# Reading a nanobody interface on a VOC family protein

The surface that the binder covers on this target is largely greasy. Methionines, an isoleucine, a proline and a glycine from the helices form much of it, and a strand tryptophan and a loop cysteine extend it. Polar and charged groups lie around this patch. The target is a VOC family protein from Actinomycetes, shown here as what may be a single domain. The binder is a nanobody, numbered sequentially along the chain shown.

Every structure and every outcome below comes from computation; nothing here has been measured in an assay.

Target sequence: MLCRDEGEIDAYWANLSHVPDSEQCGWCKDRFGISWQIIPENMADLTRRPEQIGVMMGQKKIVIEELENA

Starting nanobody: QVQLVESGGGVVQTGDSLMLSCTVSGHSFSDSYEGWFRQTPRKQREFVAAIDISDGEPIYGNSVKGRFTVSRDNAKNMVYLRMNSLKPEDTAVYFCAVVLFIYDPDDGFYIRPYWGQGTQVTVSS

Computed backbone of the complex, before any changes:
């Protein structure tokens, strides 16, 4: 699920994430057990460097600013 | 599915060398990064080293540059981390990681990370 900005990420995350223990790297699981990845449209650009991948791997919901500042 | 098994951790002294190994199974290596991360007692996860599978180039974190070498054996599906000139600040749990970049015609682009269970490296002064 590709989002334009952090606000769209937050909205989808709030509606879909139902299983806290499943949250990692933008992945969440809904109440029906379906897994979703909620990421920005430019995620490929935000994960170009290994430092950015390391930051992403420590995230549950994606926080764009943290990837930009990595 | 994808499985990552680290080995080679242990207790060593300042200045020693140690080599970590990671067996990676359950996927083909194409659009991926393979690397090593570490988590200190303060629970900060830190990037150590990675290989960009597309061009084979290694990338190192600043704190380990010149001391550590990451390498890959495609025939054995293994990733290695050779650590030289170890310091007490290198003490951490070291995690092998694989990050797959997936381009699905129906589902689009997504990223799937896989983590090992970690191996402890302790460097005594």
């Amino acid at each position: 699920m590709l989002c334009r900005d952090e606000g769209e990420i937050d909205a989808y995350w709030a509606n879909l994430s139902h299983v806290p223990d499943s949250e990692q790297c933008g992945w969440c699981k809904d109440r029906f057990g379906i897994s979703w990845q909620i990421i920005p449209e430019n995620m490929a650009d935000l994960t170009r460097r290994p430092e950015q991948i390391g930051v992403m791997m420590g995230q549950k919901k994606i926080v764009i600013e943290e990837l930009e500042n990595a | 599915q994808v499985q990552l098994v680290e080995s080679g951790g242990g207790v060593v002294q300042t200045g020693d060398s140690l080599m970590l190994s990671c067996t990676v199974s359950g996927h083909s290596f194409s659009d991926s990064y393979e690397g090593w991360f570490r988590q200190t007692p303060r629970k900060q996860r830190e990037f150590v080293a990675a290989i960009d599978i597309s061009d084979g180039e290694p990338i190192y974190g600043n704190s380990v540059k010149g001391r550590f070498t990451v390498s890959r054996d495609n025939a054995k599906n293994m990733v290695y981390l050779r650590m030289n000139s170890l310091k007490p600040e290198d003490t951490a749990v070291y995690f092998c990681a694989v990050v797959l970049f997936i381009y699905d015609p129906d589902d689009g682009f997504y990223i799937r990370p896989y983590w090992g269970q970690g191996t402890q490296v302790t460097v005594s002064s």

In the starting model, the long CDR3 loop does most of the work. Binder Phe101 reaches target Thr47 and Ile53, binder Phe109 sits against target Ile39, Met43 and Ala44, and the backbone of binder Ile111 hydrogen-bonds to target Trp27 and Gln37. Binder Tyr33 in CDR1 meets target Ile53, while binder Ile59 in CDR2 and framework Phe47 both meet target Pro50. Each trial below alters the best design so far, called the template.

## 1. Pro113Leu

Binder residue 113 lies near the end of CDR3. Pro113Leu is predicted to improve binding, and the leucine version becomes the template. The proline touches target Cys25 and Met57; the leucine keeps Cys25 but gives up Met57. Elsewhere, binder Phe101 gains target Met56 and binder Arg112 loses target Trp27. The likely benefit is a larger, more flexible hydrophobic side chain beside the cysteine, although the count of neighbors alone would not have foretold it.

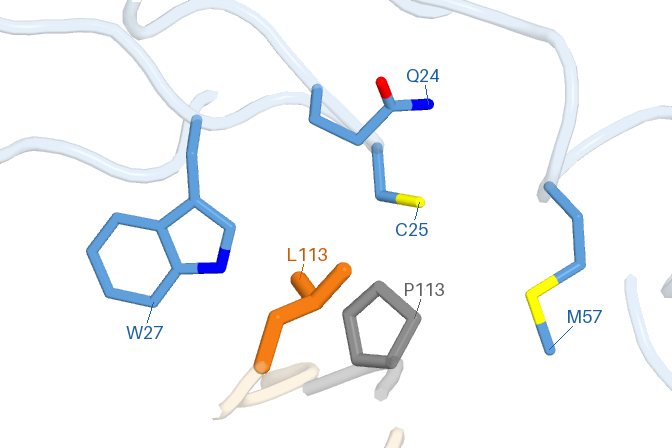
Close-up of Pro113Leu, with the old side chain in gray, the new one in orange and target residues Gln24, Cys25, Trp27 and Met57 in blue. Throughout, dashed lines are the polar contacts of just the one model drawn; the text counts only contacts that most of the models share.

## 2. Tyr33Trp

This mutation swaps one large aromatic for another in CDR1. Tyr33Trp is predicted to leave binding about the same, so the template stands. Tyr33 rests on target Ile53 and Met57; Trp33 keeps both and adds target Pro50, while binder Ala50 picks up target Met57. The extra contacts bring no predicted gain. Either aromatic seems able to cover this hydrophobic ground.

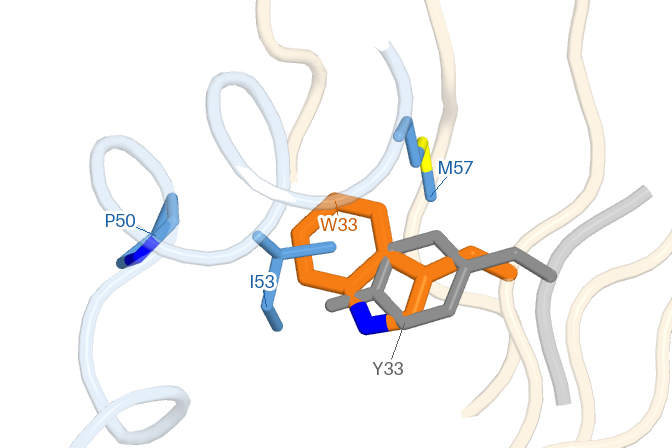
Close-up of Tyr33Trp with target residues Pro50, Ile53 and Met57.

## 3. Leu113Gly

Here the side chain at binder position 113 is removed altogether. Leu113Gly is predicted to impair binding, and the template keeps its leucine. Leu113 lies against target Cys25. Gly113 has no side chain to do so, though its backbone forms a hydrogen bond to target Gln24. A backbone hydrogen bond between binder Arg45 and target Lys60 also disappears. The new polar link apparently does not make up for the lost hydrophobic contact.

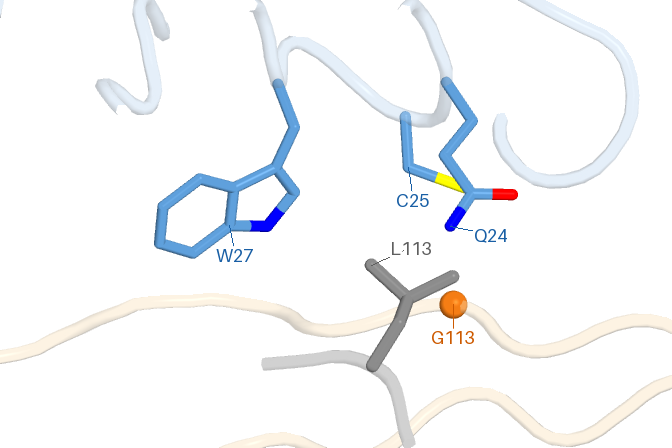
Close-up of Leu113Gly with target residues Gln24, Cys25 and Trp27.

## 4. Ile111Met and Arg112Phe

Two neighboring CDR3 residues change together. The pair Ile111Met and Arg112Phe is predicted to impair binding, so neither is carried forward. Met111 keeps the backbone hydrogen bonds to target Trp27 and Gln37 and the contact with target Met56, but trades target Met43 for Cys25. Arg112 only grazes target Trp27, and Phe112 finds no lasting partner on the target. Nearby, binder Leu113 gains target Gln24 as binder Trp115 loses it. One possible cost is an exposed hydrophobic ring in place of a charged side chain at 112, but the trial cannot separate the two mutations.

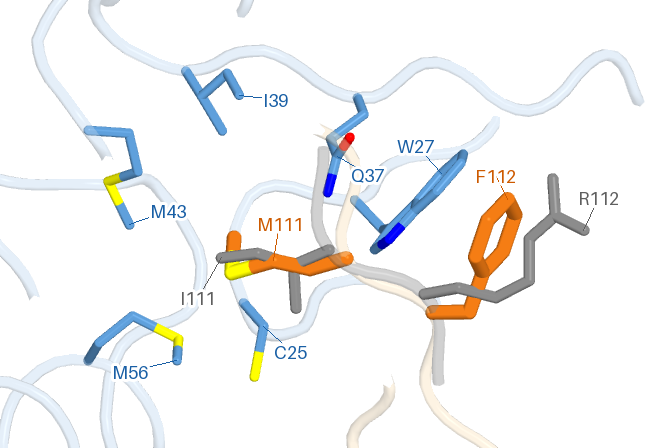
Close-up of Ile111Met and Arg112Phe with target residues Cys25, Trp27, Gln37, Ile39, Met43 and Met56.

## 5. Phe101Tyr and Tyr110Arg

Both mutations fall in CDR3, one at a central contact and one at the margin. Together, Phe101Tyr and Tyr110Arg are predicted to impair binding, and the template is unchanged. Phe101 sits on target Ile53 and Met56; Tyr101 retains only Ile53. Tyr110 lies at the fringe of target Gln37 and Ile39, and Arg110 stays only marginally near Gln37. Binder Phe109 also loses target Ile39. Added polarity beside greasy target residues is a plausible cause, but the share of each mutation remains unknown.

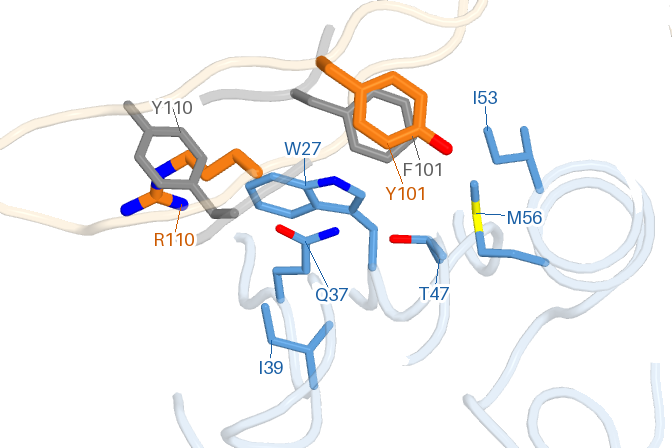
Close-up of Phe101Tyr and Tyr110Arg with target residues Trp27, Gln37, Ile39, Thr47, Ile53 and Met56.

## 6. Tyr33Ala

Position 33 in CDR1 returns, this time cut back to a methyl group. Tyr33Ala is predicted to impair binding, and Tyr33 stays in the template. The tyrosine covers target Ile53 and Met57. For Ala33 the model gives no dependable placement, so its contacts cannot be read with any certainty. Still, an alanine is too small to replace the broad aromatic surface that both tyrosine and tryptophan offer, which probably accounts for the loss.

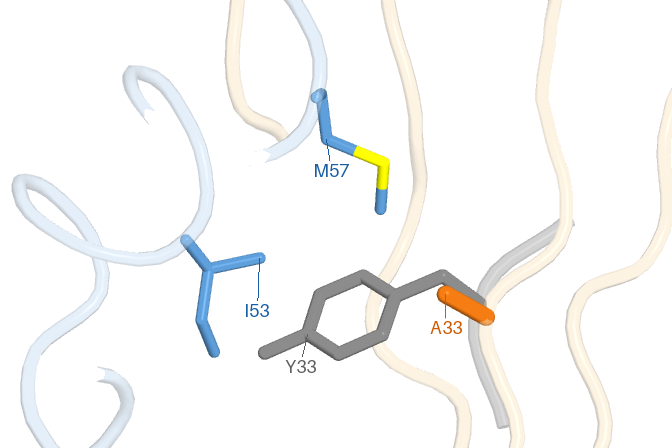
Close-up of Tyr33Ala, the variant laid onto the earlier design's pose, with target residues Ile53 and Met57.

## 7. Tyr103Ile

Binder Tyr103 is a CDR3 residue touching the small target residue Ala44. With Tyr103Ile, predicted binding is about the same, and the template keeps the tyrosine. Ile103 has no stable contact with the target. At the same time, the side chain of binder Gln44, in the framework, gains a hydrogen bond to the backbone of target Pro20. Perhaps the contact with Ala44 contributes little, or the new hydrogen bond offsets its loss; the prediction does not distinguish these.

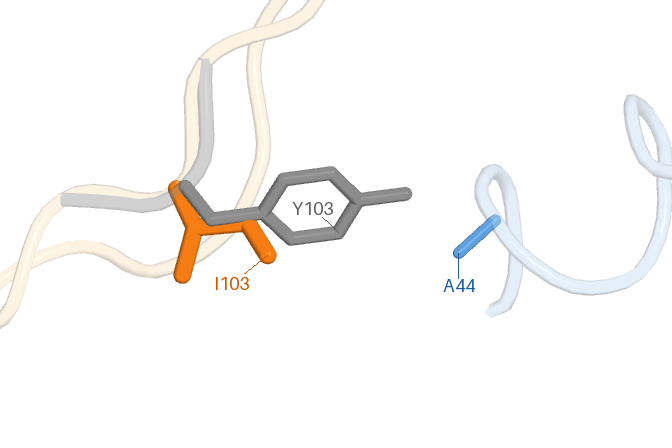
Close-up of Tyr103Ile with target residue Ala44.

## 8. Leu113Val

Valine keeps position 113 hydrophobic but shortens the side chain. Leu113Val is predicted to impair binding, so leucine remains. Both residues touch target Cys25, and binder Phe47 even gains target Gly54 in the variant. The list of contacts therefore does not show where the loss arises. A reasonable inference is that valine, being smaller, fills the space near the cysteine less completely.

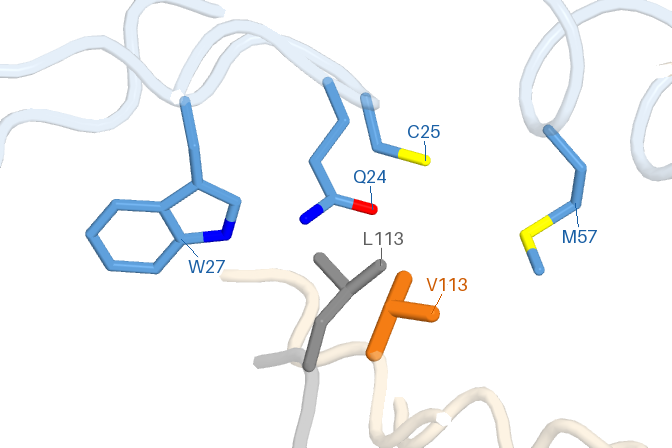
Close-up of Leu113Val with target residues Gln24, Cys25, Trp27 and Met57.

## 9. Leu113Ile

Isoleucine has the same number of carbons as leucine but branches closer to the backbone. Leu113Ile makes no clear difference to predicted binding, and the template holds. Ile113 still meets target Cys25. Binder Gln44 gains its side-chain hydrogen bond to the backbone of target Pro20, while binder Ile59 loses target Pro50. Alongside the valine result, this suggests that side-chain size matters more at position 113 than the exact branching.

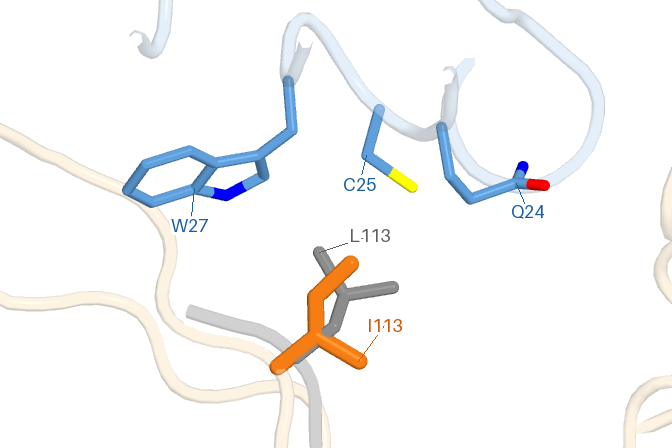
Close-up of Leu113Ile with target residues Gln24, Cys25 and Trp27.

## 10. Phe101Ile

This mutation replaces a CDR3 aromatic with a smaller aliphatic residue. Phe101Ile is predicted to bind about as well as the template, which is retained. Phe101 makes firm contact with target Ile53 and Met56, whereas Ile101 meets both only weakly. Binder Phe37 loses target Met57 and binder Ile59 loses target Pro50, while binder Gln44 gains the hydrogen bond to the backbone of target Pro20. Since isoleucine is still hydrophobic, it may preserve enough of the character needed here, even with thinner contacts.

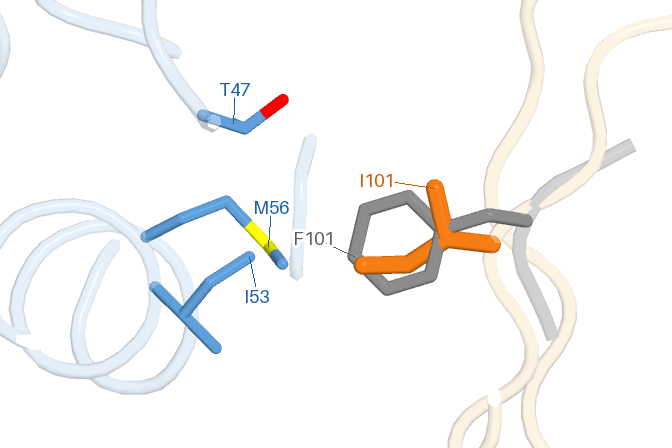
Close-up of Phe101Ile with target residues Thr47, Ile53 and Met56.

## 11. Tyr110His

Binder Tyr110 lies at the edge of the CDR3 contact area. Tyr110His is predicted to have little effect on binding, and the tyrosine is kept. Both side chains make only marginal contact with target Gln37 and Ile39, and no other contact changes. A residue that touches the target so lightly probably has little to lose when one ring replaces another.

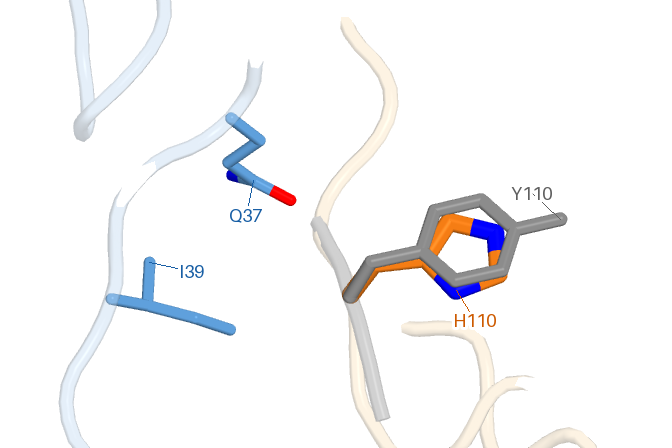
Close-up of Tyr110His with target residues Gln37 and Ile39.

## 12. Ile59Ser and Phe101Thr

Two hydrophobic contact residues, one in CDR2 and one in CDR3, become small and polar. Ile59Ser with Phe101Thr is predicted to impair binding severely, and the template keeps both original residues. Ile59 sits on target Pro50 and Ile53; Phe101 covers target Ile53 and Met56. Neither replacement is placed reliably in the model. Serine and threonine offer less hydrophobic surface to these greasy neighbors, a likely reason for the drop, but the damage cannot be divided between the two positions.

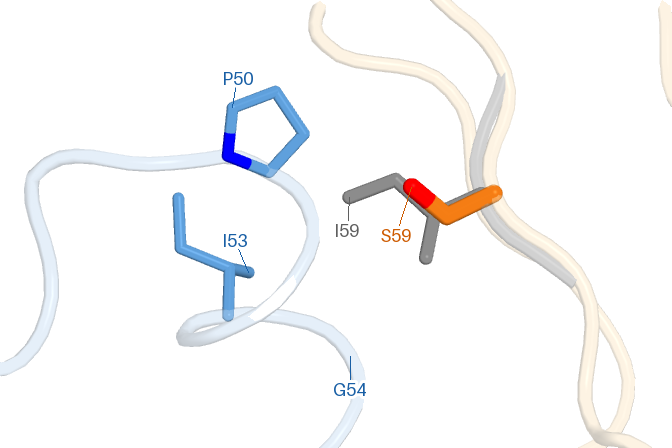
Close-up of Ile59Ser, the variant laid onto the earlier design's pose, with target residues Pro50, Ile53 and Gly54.

## 13. Glu57Ser

Binder Glu57 is a charged CDR2 residue whose side chain lies against target Pro50. Glu57Ser is predicted to leave binding essentially unchanged, so the template remains as it is. Ser57 has no steady partner on the target, and binder Phe37 loses target Met57. The acidic side chain apparently gains little from lying beside a proline, which offers no charge to pair with.

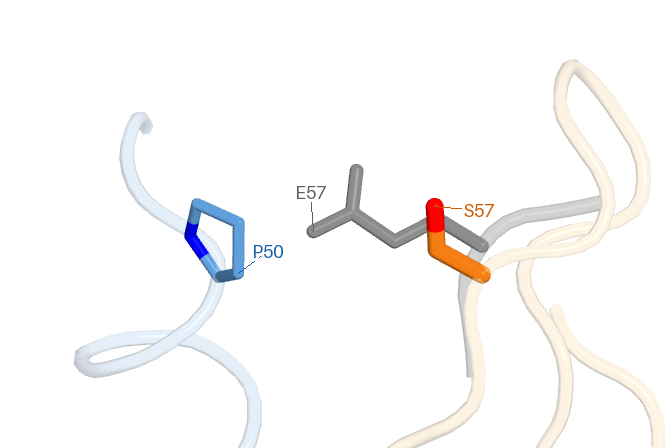
Close-up of Glu57Ser with target residue Pro50.

## 14. Asp52Asn

Binder Asp52 is in CDR2 but makes no lasting contact with the target. Asp52Asn is predicted to improve binding, and Asn52 enters the template. The asparagine does not touch the target either, and the one recorded change is a loss: binder Phe109 no longer meets target Ile39. The contacts therefore do not explain the gain. The mutation removes a negative charge at nearly constant size, so an indirect effect of charge is possible, but no more than that.

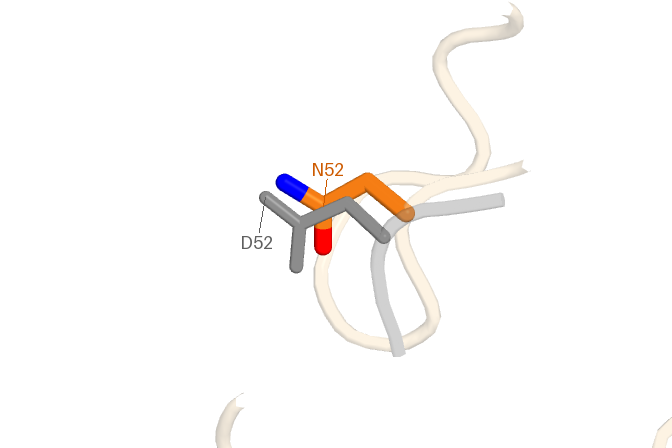
Close-up of Asp52Asn, where no target residue is close enough to be drawn.

## 15. Arg112Pro

Arg112 returns on its own, between binder Ile111 and Leu113. Arg112Pro is predicted to impair binding severely, and the arginine stays. Arg112 has no steady contact with the target, so a lost side-chain contact is a poor explanation. Pro112 itself cannot be placed with confidence. Proline restricts the backbone, and here it would sit beside Ile111, whose backbone bonds to target Trp27 and Gln37; disturbance of the loop is the likeliest reading.

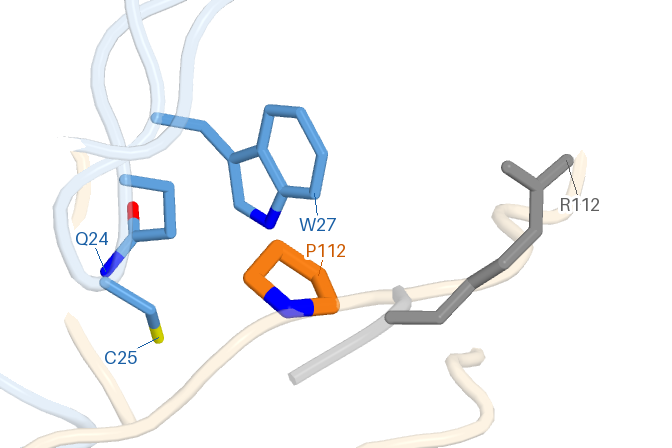
Close-up of Arg112Pro, the variant laid onto the earlier design's pose, with target residues Gln24, Cys25 and Trp27.

## 16. Pro58Thr and Leu113Pro

One mutation is in CDR2, and the other puts proline back at the end of CDR3. Pro58Thr and Leu113Pro together are predicted to impair binding, leaving the template unchanged. Neither Pro58 nor Thr58 holds a contact with the target. Pro113 exchanges target Cys25 for Gln24 and Trp27. Binder Ala50 gains target Met57 and binder Phe109 gains target Ile39, but the backbone hydrogen bond from binder Arg45 to target Lys60 is lost. The gains evidently do not compensate, and this pair alone cannot say which mutation is responsible.

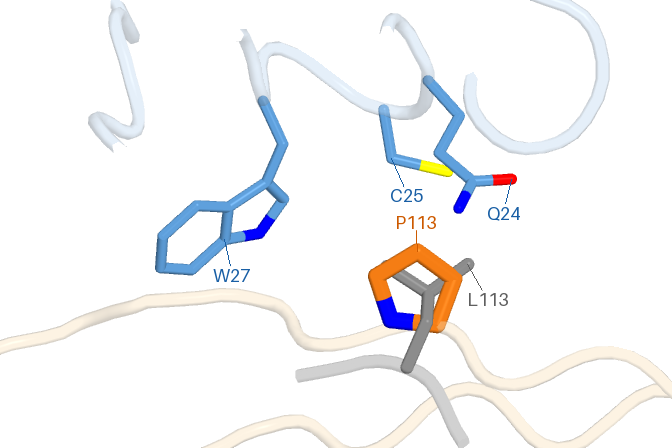
Close-up of Leu113Pro with target residues Gln24, Cys25 and Trp27.

## 17. Leu113Pro

Now the proline is tested at position 113 by itself. Leu113Pro is predicted to impair binding, and Leu113 remains in the template. Pro113 keeps the contact with target Cys25, and binder Phe47 gains target Gly54, but the backbone hydrogen bond between binder Arg45 and target Lys60 goes again. The proline is thus enough to cause a loss without any change at position 58. Its compact, rigid side chain probably suits this spot less well than leucine.

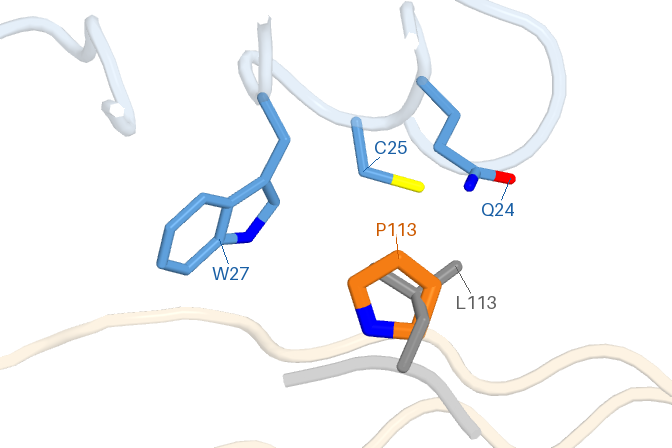
Close-up of Leu113Pro with target residues Gln24, Cys25 and Trp27.

## 18. Ser32Ala and Leu100Ala

These mutations fall beside two contact residues, binder Tyr33 in CDR1 and binder Phe101 in CDR3. Ser32Ala with Leu100Ala is predicted to improve binding by a large margin, and both alanines enter the template. None of the four side chains involved, old or new, has a steady contact with the target. The only recorded change is that binder Leu113 gains target Gln24, which seems too little to explain so large an effect. The alanines may act indirectly, through the loops that carry their neighbors, but neither can be given the credit.

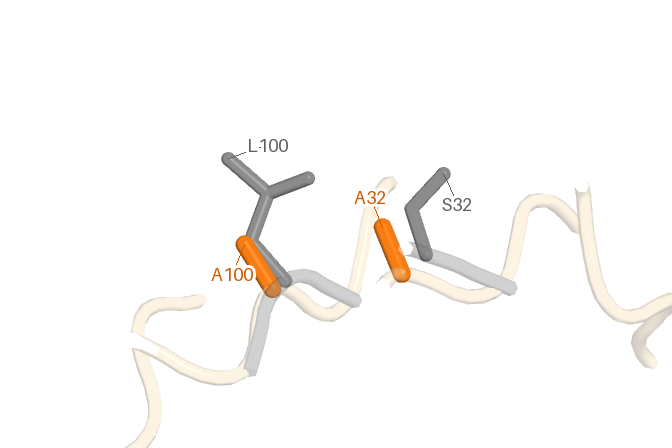
Close-up of Ser32Ala and Leu100Ala, where no target residue is close enough to be drawn.

## 19. Ile53Val and Arg112Pro

A mild trim in CDR2 is joined to proline at binder position 112. Ile53Val with Arg112Pro is predicted to impair binding severely, so the template keeps Ile53 and Arg112. Binder Ile53 has no steady contact with the target, and Arg112 only brushes target Trp27. Neither replacement has a trustworthy position in the model. Arg112Pro alone is also predicted to be severely harmful, so the proline is a likely contributor here; what the valine adds remains open.

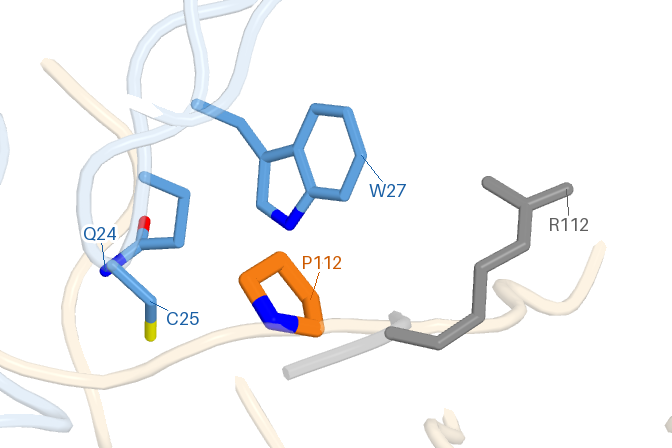
Close-up of Arg112Pro, the variant laid onto the earlier design's pose, with target residues Gln24, Cys25 and Trp27.

## The best design

The best design is the template left by trial 18. It carries Ser32Ala, Asp52Asn, Leu100Ala and Pro113Leu, and it is predicted to bind far better than the starting nanobody.

Final nanobody: QVQLVESGGGVVQTGDSLMLSCTVSGHSFSDAYEGWFRQTPRKQREFVAAINISDGEPIYGNSVKGRFTVSRDNAKNMVYLRMNSLKPEDTAVYFCAVVAFIYDPDDGFYIRLYWGQGTQVTVSS

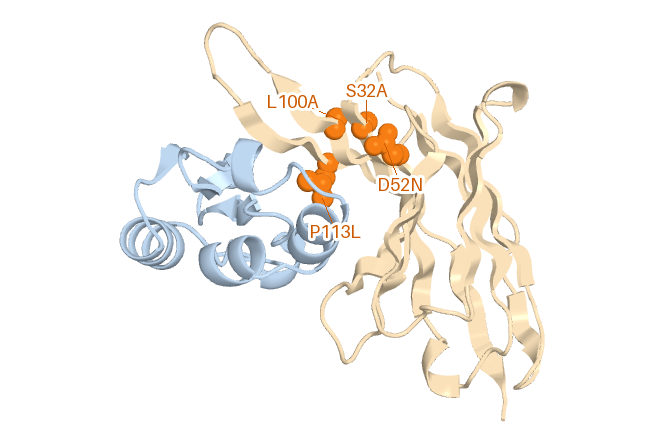
The whole final complex, with the target in pale blue, the binder in pale orange and the side chains that differ from the start shown as orange spheres.

## What this target wants from a binder

The predictions favor a hydrophobic face set against the target's greasy helical patch. At binder position 33, a large aromatic is the safe choice: tyrosine and tryptophan perform alike over target Ile53 and Met57, and alanine does worse. At position 101, phenylalanine or isoleucine serves. Tyrosine and threonine appear only in losing pairs, so the case against polarity there is suggestive. The same caution applies to binder Ile59, which lies on target Pro50 and Ile53 and was replaced only alongside Phe101.

Near target Cys25, position 113 favors leucine or isoleucine. Glycine, valine and proline all fall short, which points to a need for a hydrophobic side chain of sufficient size. Next door, binder Ile111 supplies backbone hydrogen bonds to target Trp27 and Gln37 while its side chain meets target Met43 and Met56. Keeping that stretch of loop intact looks important, and proline at position 112 is the clearest thing to avoid.

The rim is more forgiving. Tyr103Ile, Tyr110His and Glu57Ser each leave predicted binding about the same, so those positions offer room for change, though Tyr110Arg was tried only within a losing pair. Framework residues also help in the final model: the side chain of binder Arg45 hydrogen-bonds to the backbone of target Asp21, and its own backbone bonds to target Lys60.

Finally, contacts are not the whole story. Asp52Asn and the pair Ser32Ala with Leu100Ala improve the prediction without touching the target, so residues just behind the interface deserve testing too, ideally one at a time.